Researcher: The target is the ribonuclease P protein component from Desulfuromonas: MVNSILETLKFPSVYRLRRRKEFNDTWNRGKKYHTDHFIVIILENKLGPTRLGITASRKVGGAVQRNRVKRLLREVFRTNYPVLKHPVDFSIIAKKGSTSLTYEEVQSEIKHLLTG

The starting minibinder is: MSKEIAIMINFLISMAQYFMGQPGGLPKKAEKLAKEAIKLLIKKMKDEKKIKELAKKTEEKRDKARELVKQGKVEEGKKLLEEIAEEMVKFLKQ

Folding the sequences together gives this model.
């Protein structure tokens, strides 16, 4: 709790899901929203702050392609940061075809899920 | 940790992060007040009566701030965040 709160005060560009258990919790208990190229999973958390986790398996592309789509998602998240009443964990799973998208295409697919 | 403190901390963090991602960023005064409010909320978190009172006192303004963001009224939202954070700091120091 205390160490997590100290990290909160640094105001990083994005707070991240880091542990496999956290990703598993979102999959098992979160609400899943499918877009053409992503699965966006939203789970209320009581720990604050709102966090982002990204999964891009080898099925969606090579390492350079996977890292690119992760960077695009982080940028979309940074510039459209969720202003929701309750803190949530966002877990976004990239699907096939997602690595070919532009920033604007990624934003158009997920922005409405970020803003509520 | 109570639901009220999580909501207030999430409000301060999410609004600050949102404005940091906008052109012009977040004014230094608003950032300072938001950080101070978070520190005080953590320090006073076991005073559940005081936390619930503050949550109730600031609820309407917090809702308005979120609505301003949805409307794209970025500068009004930044000003309201600063006002709310200052109100929280003053209340929690009493």
């Amino acid at each position: 709790m205390v160490n997590s709160i100290l990290e909160t005060l640094k105001f990083p560009s994005v707070y991240r899901l880091r542990r496999r258990k956290e990703f598993n919790d979102t999959w098992n208990r979160g609400k899943k929203y499918h877009t053409d190229h992503f699965i966006v999973i939203i789970l209320e958390n009581k720990l604050g702050p709102t966090r982002l986790g990204i999964t891009a398996s080898r099925k969606v592309g090579g390492a350079v392609q996977r890292n690119r789509v992760k960077r695009l998602l982080r940028e979309v998240f940074r510039t459209n940061y969720p202003v929701l009443k309750h803190p949530v964990d966002f877990s976004i799973i990239a699907k096939k075809g997602s690595t070919s998208l532009t920033y604007e295409e990624v934003q158009s697919e997920i922005k409405h899920l970020l803003t509520g | 940790m109570s639901k009220e403190i999580a909501i207030m901390i999430n409000f301060l963090i999410s609004m600050a992060q949102y404005f940091m991602g906008q052109p012009g960023g977040l004014p230094k005064k608003a950032e300072k007040l938001a950080k101070e409010a978070i520190k005080l909320l953590i320090k006073k978190m076991k005073d559940e009566k005081k936390i619930k009172e503050l949550a109730k006192k600031t609820e309407e303004k917090r809702d308005k701030a979120r609505e301003l963001v949805k409307q794209g009224k970025v500068e009004e939202g930044k000003k309201l965040l600063e006002e709310i954070a200052e109100e929280m700091v003053k209340f929690l120091k009493q």

Modeller: All structures here are computed, and every outcome rests on a prediction of the interface rather than a measurement.

Researcher: The first mutant is Q17E. Binder Gln17 hydrogen-bonds to the backbone of target Pro12 and rests against target Tyr81. What is the expected outcome?

Modeller: Binding is likely much impaired relative to the start, and no reliable pose emerges. Glutamate has glutamine's shape, but it is charged and probably cannot donate that hydrogen bond.

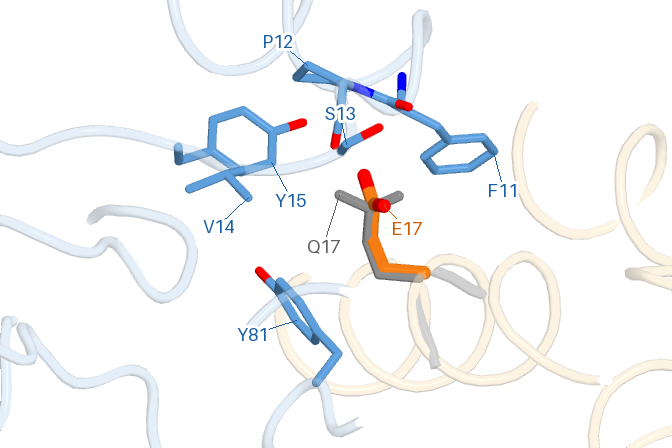
Q17E near target Pro12 and Tyr81, with the old side chain gray, the new one orange and target residues blue. In every panel, a dashed line is a polar contact in that particular model; the text goes by what most predictions agree on, which may be fewer bonds.

Researcher: Take Y18I, I42M and R66T. Binder Tyr18 touches target Tyr81 and Val83, Ile42 touches target Ile5, and Arg66 meets target Val83 and Lys85. Is the interaction likely reinforced?

Modeller: No, likely left as is. Ile18 keeps target Tyr81, Thr66 keeps target Val83, and Met42 switches to target Val2 and Leu6. New hydrogen bonds elsewhere may offset the lost packing. The starting design stays.

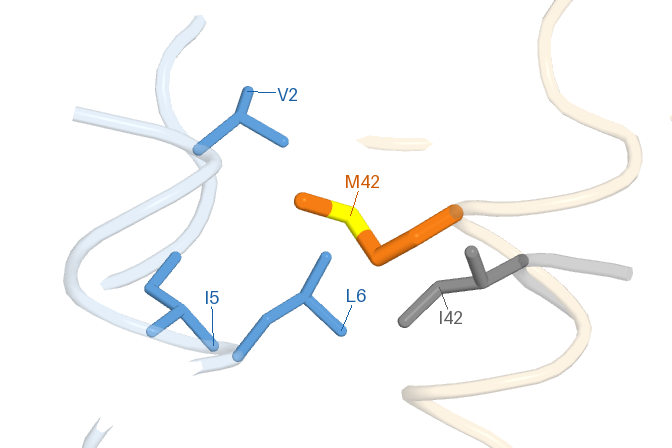
I42M with target Val2, Ile5 and Leu6.

Researcher: Binder Asn10 hydrogen-bonds to target Thr50 and the backbone of Leu84 and Lys85, and leans on Pro87. Does N10D help, hurt or do neither?

Modeller: It is predicted to be neutral and is not kept. Asp10 gives up the bonds to target Leu84 and Lys85, but bonds to both side chain and backbone of Thr50, between Pro49 and Pro87. A similarly sized polar group apparently still fits.

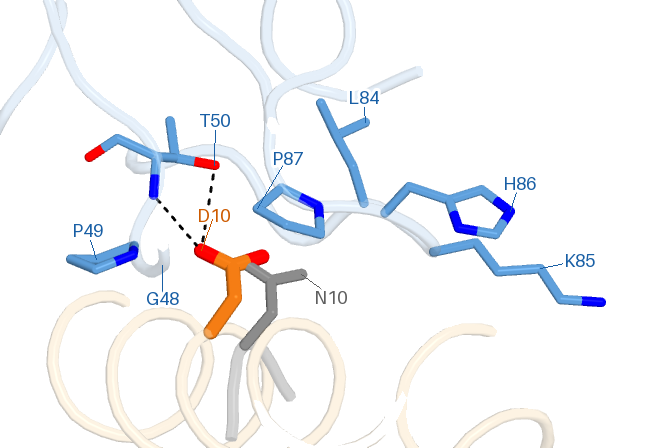
N10D with target Pro49, Thr50 and Pro87.

Researcher: N10W replaces that same asparagine, alongside K39T and I42L, where the old residues touch target Leu9 and Ile5 respectively. Verdict?

Modeller: Strongly detrimental in the prediction, with no dependable pose. Tryptophan may be too bulky for the space between the target's loops, though the other substitutions could contribute.

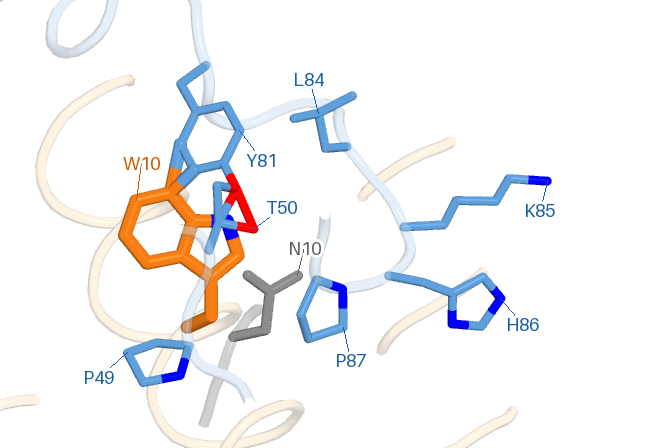
N10W with target Thr50, Leu84 and Pro87.

Researcher: Binder Ser14, Gln17 and Tyr18 all lie against target Tyr81. Do S14A, Q17H and Y18P together damage binding?

Modeller: They do; predicted binding suffers badly, and the binder's placement is uncertain. Proline could disrupt the first helix, but its effect is not isolated.

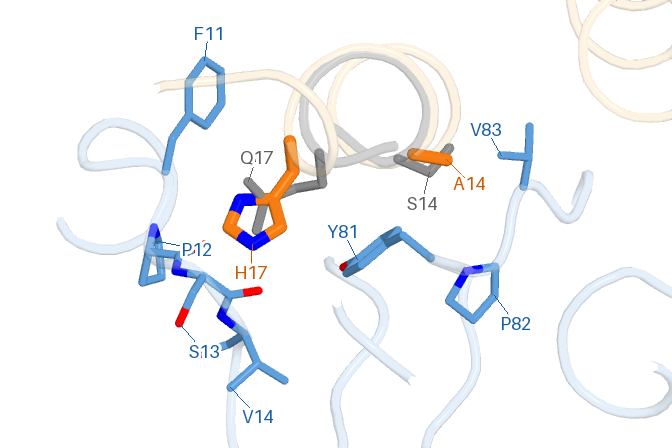
Q17H and S14A, laid onto the earlier design's pose, near target Pro12 and Tyr81.

Researcher: What do you expect from S14A, I42L and R66Q? These positions meet target Tyr81, Ile5, and Val83 with Lys85, respectively.

Modeller: Binding is likely far weaker than for the best design so far, again without a trustworthy pose. Losing serine's hydroxyl might matter, but so might either companion substitution.

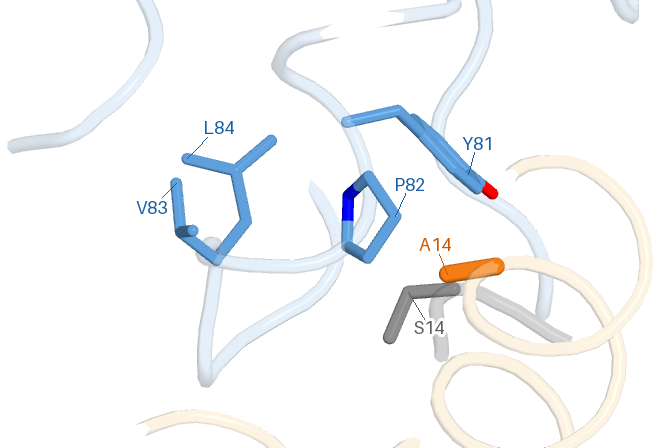
S14A with target Tyr81, Pro82 and Val83.

Researcher: Next are I7F, I42V and R66H. Binder Ile7 touches target His86, while Ile42 and Arg66 have the partners just mentioned. Is the interaction likely strengthened?

Modeller: No, likely undermined. Phe7 adds target Pro87, and binder Asp63 gains a salt bridge to target Lys85. However, Val42 loses steady contact and His66 keeps only target Val83. Shorter side chains may cost more here than the gains repay.

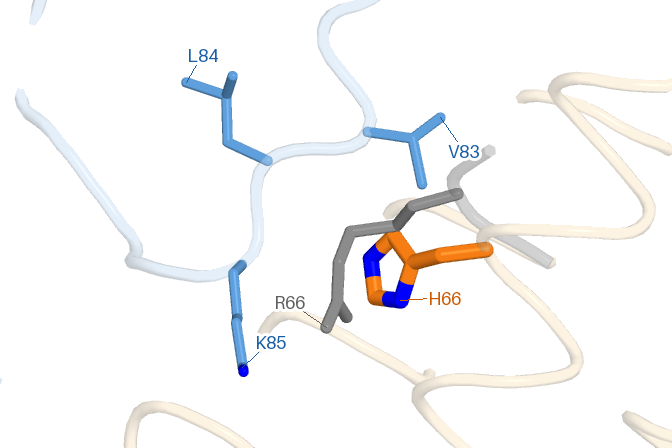
R66H with target Val83, Leu84 and Lys85.

Researcher: How does I5L rate? Binder Ile5 has no lasting contact with the target.

Modeller: It helps, by the prediction, and this mutant becomes the best design so far. Leu5 has no steady contact either, so the contacts do not explain the gain. Leucine suits helices better than isoleucine and may steady the first one.

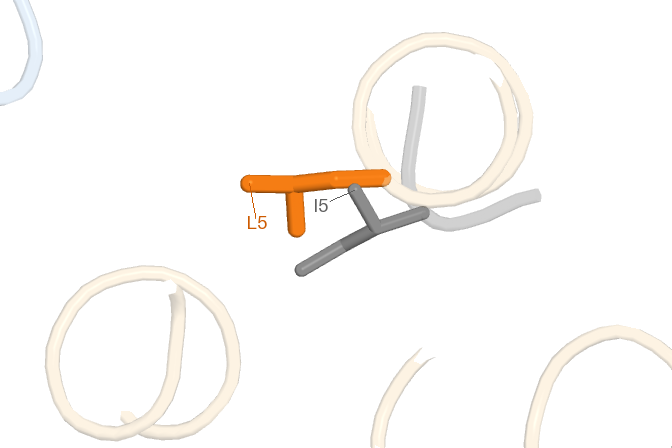
I5L, with no target residue close enough to draw.

Researcher: On that I5L background, binder Asn10 bonds to target Thr50 and the Leu84 backbone, touches Pro87, and forms a backbone-to-backbone bond with Gly48. Your verdict on N10I?

Modeller: It is predicted to be highly detrimental, and no convincing pose remains. Isoleucine's side chain cannot hydrogen-bond. Since aspartate is tolerated, this site seems to need a compact polar group.

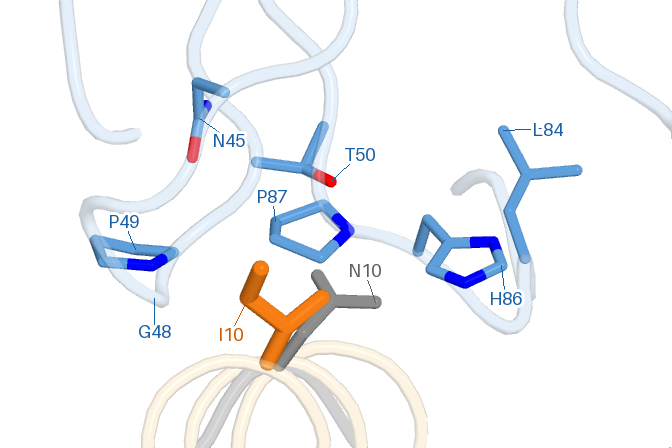
N10I, laid onto the earlier design's pose, near target Gly48, Thr50 and Leu84.

Researcher: Do M1D, N10H and I13M harm binding? Besides Asn10's network, they involve binder Met1 on target Leu47 and Ile13 on target Tyr15 and Pro49.

Modeller: Yes, predicted binding drops sharply. Asp1 only grazes target Leu47, while Met13 retains its partners. His10 still bonds to target Thr50 and Leu84 and adds packing, but the Gly48 bond is gone. Crowding by the ring or the lost Leu47 packing could be responsible.

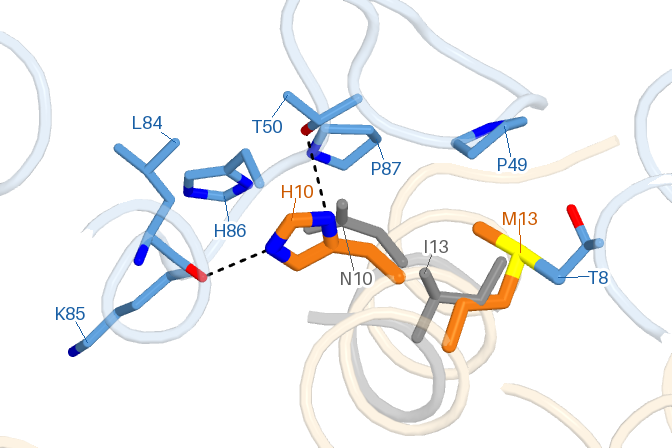
N10H and I13M with target Pro49, Thr50 and Leu84.

Researcher: What is expected of R66D alone, replacing the arginine that lies along target Val83 and Lys85?

Modeller: Binding is likely severely impaired, with no credible pose, even though a nearby lysine might seem to invite an acid. Threonine is tolerated in an earlier combination, so negative charge beside hydrophobic target Val83 is a likelier problem than shortness alone.

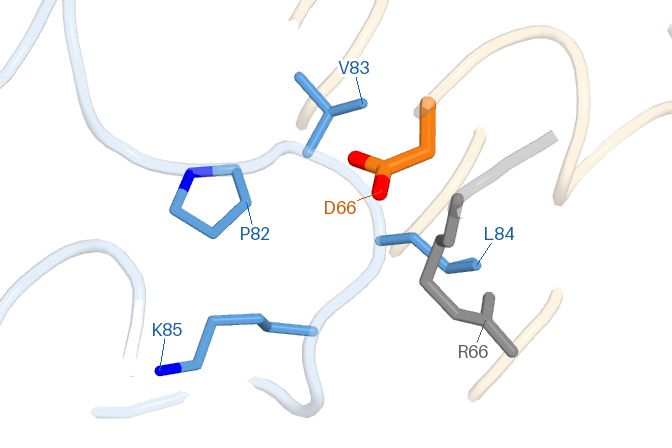
R66D with target Val83 and Lys85.

Researcher: Binder Gln17 now rests on target Tyr81, Met20 on target Phe11, and Arg66 on target Val83 and Lys85. Are Q17P, M20F and R66Y likely to reinforce the interaction?

Modeller: No, they likely undermine it greatly, leaving the pose unresolved. Proline removes a backbone hydrogen bond within the helix, a plausible cause, although the new aromatic rings may also fit poorly.

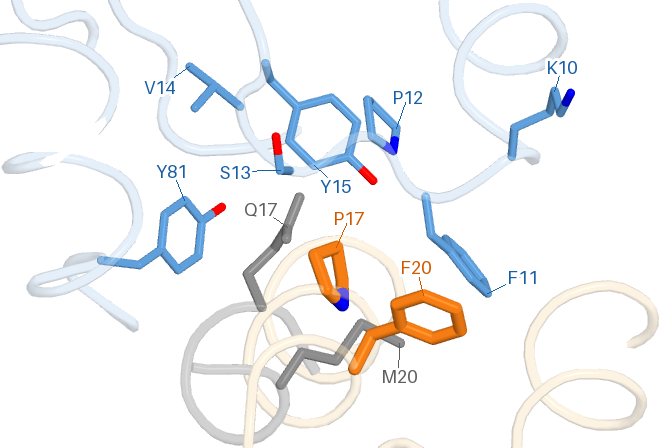
Q17P and M20F near target Phe11, Pro12 and Tyr81.

Researcher: Rate A16V, K44A and M45T. Binder Ala16 touches target Phe11, while Lys44 and Met45 make no consistent contact.

Modeller: They are predicted to help, and all join I5L in the best design so far. None of the new residues holds a steady target contact, and binder Met20 also loses target Phe11. The contacts leave the gain unexplained, and no substitution can be credited individually.

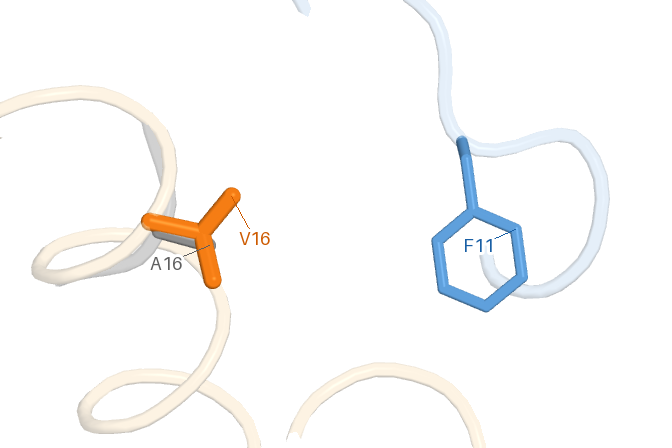
A16V with target Phe11.

Researcher: In this design, binder Gln17 bonds to the backbone of target Pro12 and touches Ser13 and Tyr81. Binder Met8 and Asp63 have no regular target partners. Verdict on M8L, Q17H and D63E?

Modeller: Detrimental, as modelled. His17 preserves those contacts and adds target Phe11, while Leu8 and Glu63 stay unengaged. Binder Met15 gains target Val83, and Ile7 loses target Lys85. These shifts offer no clear cause.

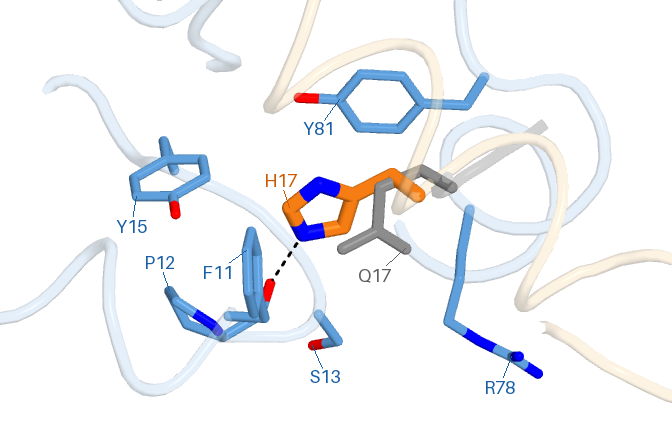
Q17H with target Phe11, Pro12, Ser13 and Tyr81.

Researcher: Do N10D, S14R and Q17H damage binding? They replace the asparagine bonded to target Thr50 and Leu84, the serine against target Tyr81, and the glutamine bonded to target Pro12.

Modeller: They do; expected binding is far poorer. Arg14 bonds to the backbone of target Pro82 and Leu84, but Asp10 loses target Gly48 and Leu84, and His17 leaves target Tyr81. The binder's N-terminal end also releases target Lys46, Leu47 and Lys85. Arginine's bulk may displace the helix, though it is not tested alone.

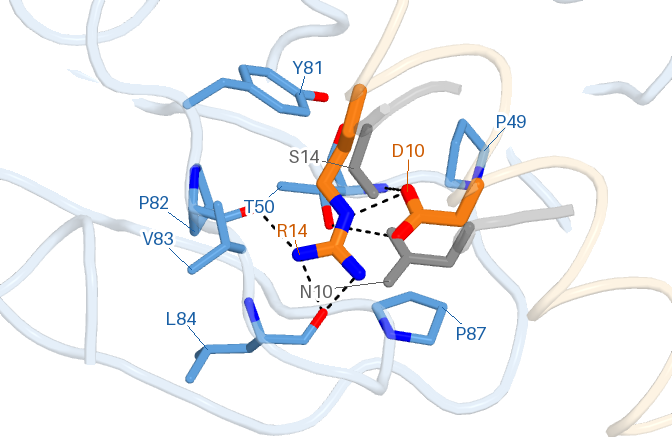
N10D and S14R with target Thr50, Tyr81, Pro82 and Leu84.

Researcher: What about S14T by itself, again replacing the serine against target Tyr81?

Modeller: Binding is likely much worse than for the best design so far. Thr14 still touches target Tyr81, and binder Gln17 even gains a hydrogen bond to it, so the contacts do not account for the drop. Perhaps the added methyl fits poorly. The mutants containing alanine also fare badly, so smallness alone may not suffice.

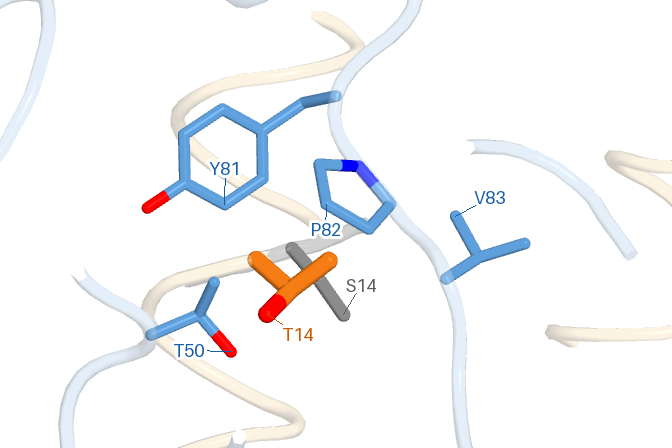
S14T with target Thr50, Tyr81 and Val83.

Researcher: Binder Ala6 sits against target Lys46. Is A6P likely to strengthen the interaction?

Modeller: No, it likely weakens it greatly. Pro6 merely brushes target Lys46 and Pro87. Binder Met1 loses target Leu47, and both Ile9 and Asn10 lose target Gly48. Proline probably distorts the start of the helix, drawing it off this target loop.

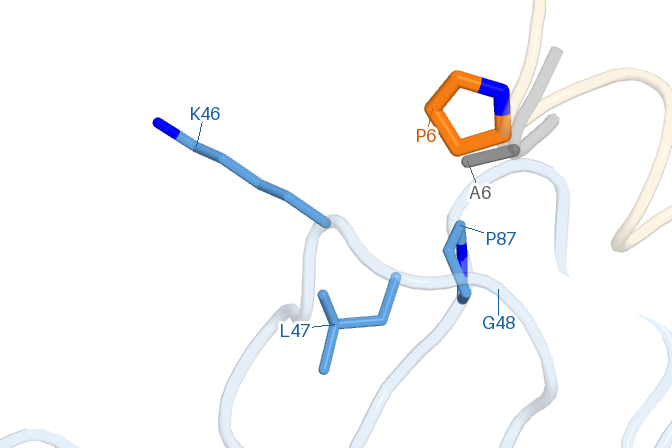
A6P with target Lys46, Leu47, Gly48 and Pro87.

Researcher: How do I7S, N10T and V69W rate? Binder Ile7 lies on target Lys85 and His86, Asn10 bonds to target Gly48, Thr50 and Leu84, and Val69 touches target Val83.

Modeller: They hurt predicted binding heavily, and the pose moves. Ser7 loses steady contact, and Thr10 retains only target Pro87. Trp69 bonds to the backbone of target Tyr81 and touches Pro82, Val83 and Thr115, which apparently cannot make up for the first helix's losses.

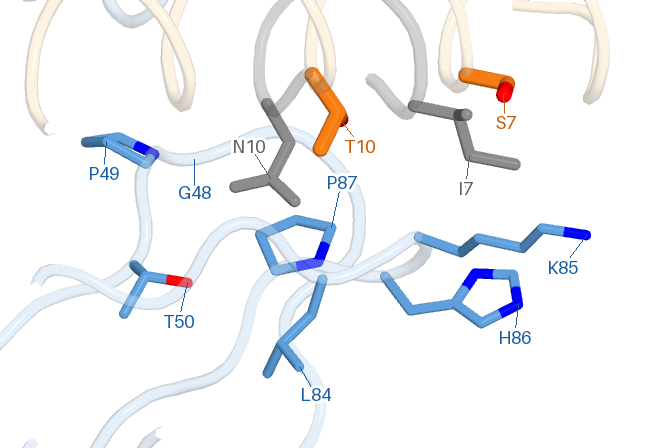
N10T and I7S with target Thr50, Lys85, His86 and Pro87.

Researcher: Which design is best overall?

Modeller: The one carrying I5L, A16V, K44A and M45T. Its modelled interface is confident, and its predicted binding is far better than the start's: MSKELAIMINFLISMVQYFMGQPGGLPKKAEKLAKEAIKLLIKATKDEKKIKELAKKTEEKRDKARELVKQGKVEEGKKLLEEIAEEMVKFLKQ

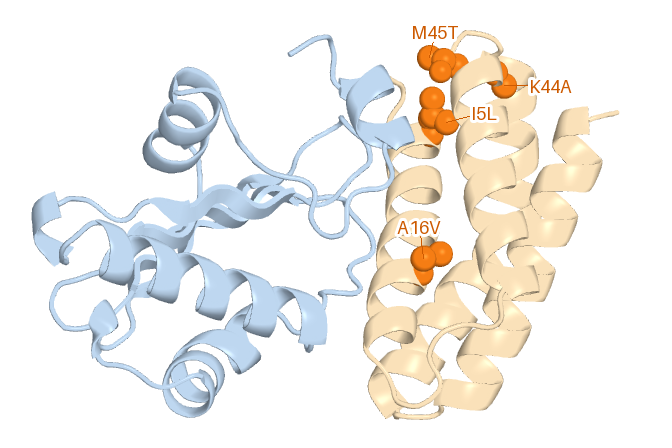
The final complex, with the target pale blue, the binder pale orange and side chains that differ from the start as orange spheres.

Researcher: What does this target want from a binder?

Modeller: The predictions favor an unbroken first helix whose polar side chains meet the target's loops. Position 10 needs a compact hydrogen-bonding residue for target Thr50, with asparagine also reaching the Leu84 backbone and aspartate tolerated on the starting design. Serine is favored at 14, against target Tyr81, and glutamine at 17, by the target Pro12 backbone.

Packing surrounds this center: binder Ala6 on target Lys46, Ile7 on target Lys85 and His86, and Ile13 on target Tyr15 and Pro49. Binder Lys35, Ile38, Lys39 and Ile42 cover target Ile5, Leu9 and Phe11, while Tyr18, Arg66 and Val69 gather around target Val83. Some of these outer positions accept other side chains.

The predictions argue against proline in the first helix, hydrophobic residues at 10, threonine at 14, glutamate at 17 and aspartate at 66. The retained substitutions make no steady target contact, so the predictions favor preserving the polar center while varying residues outside it.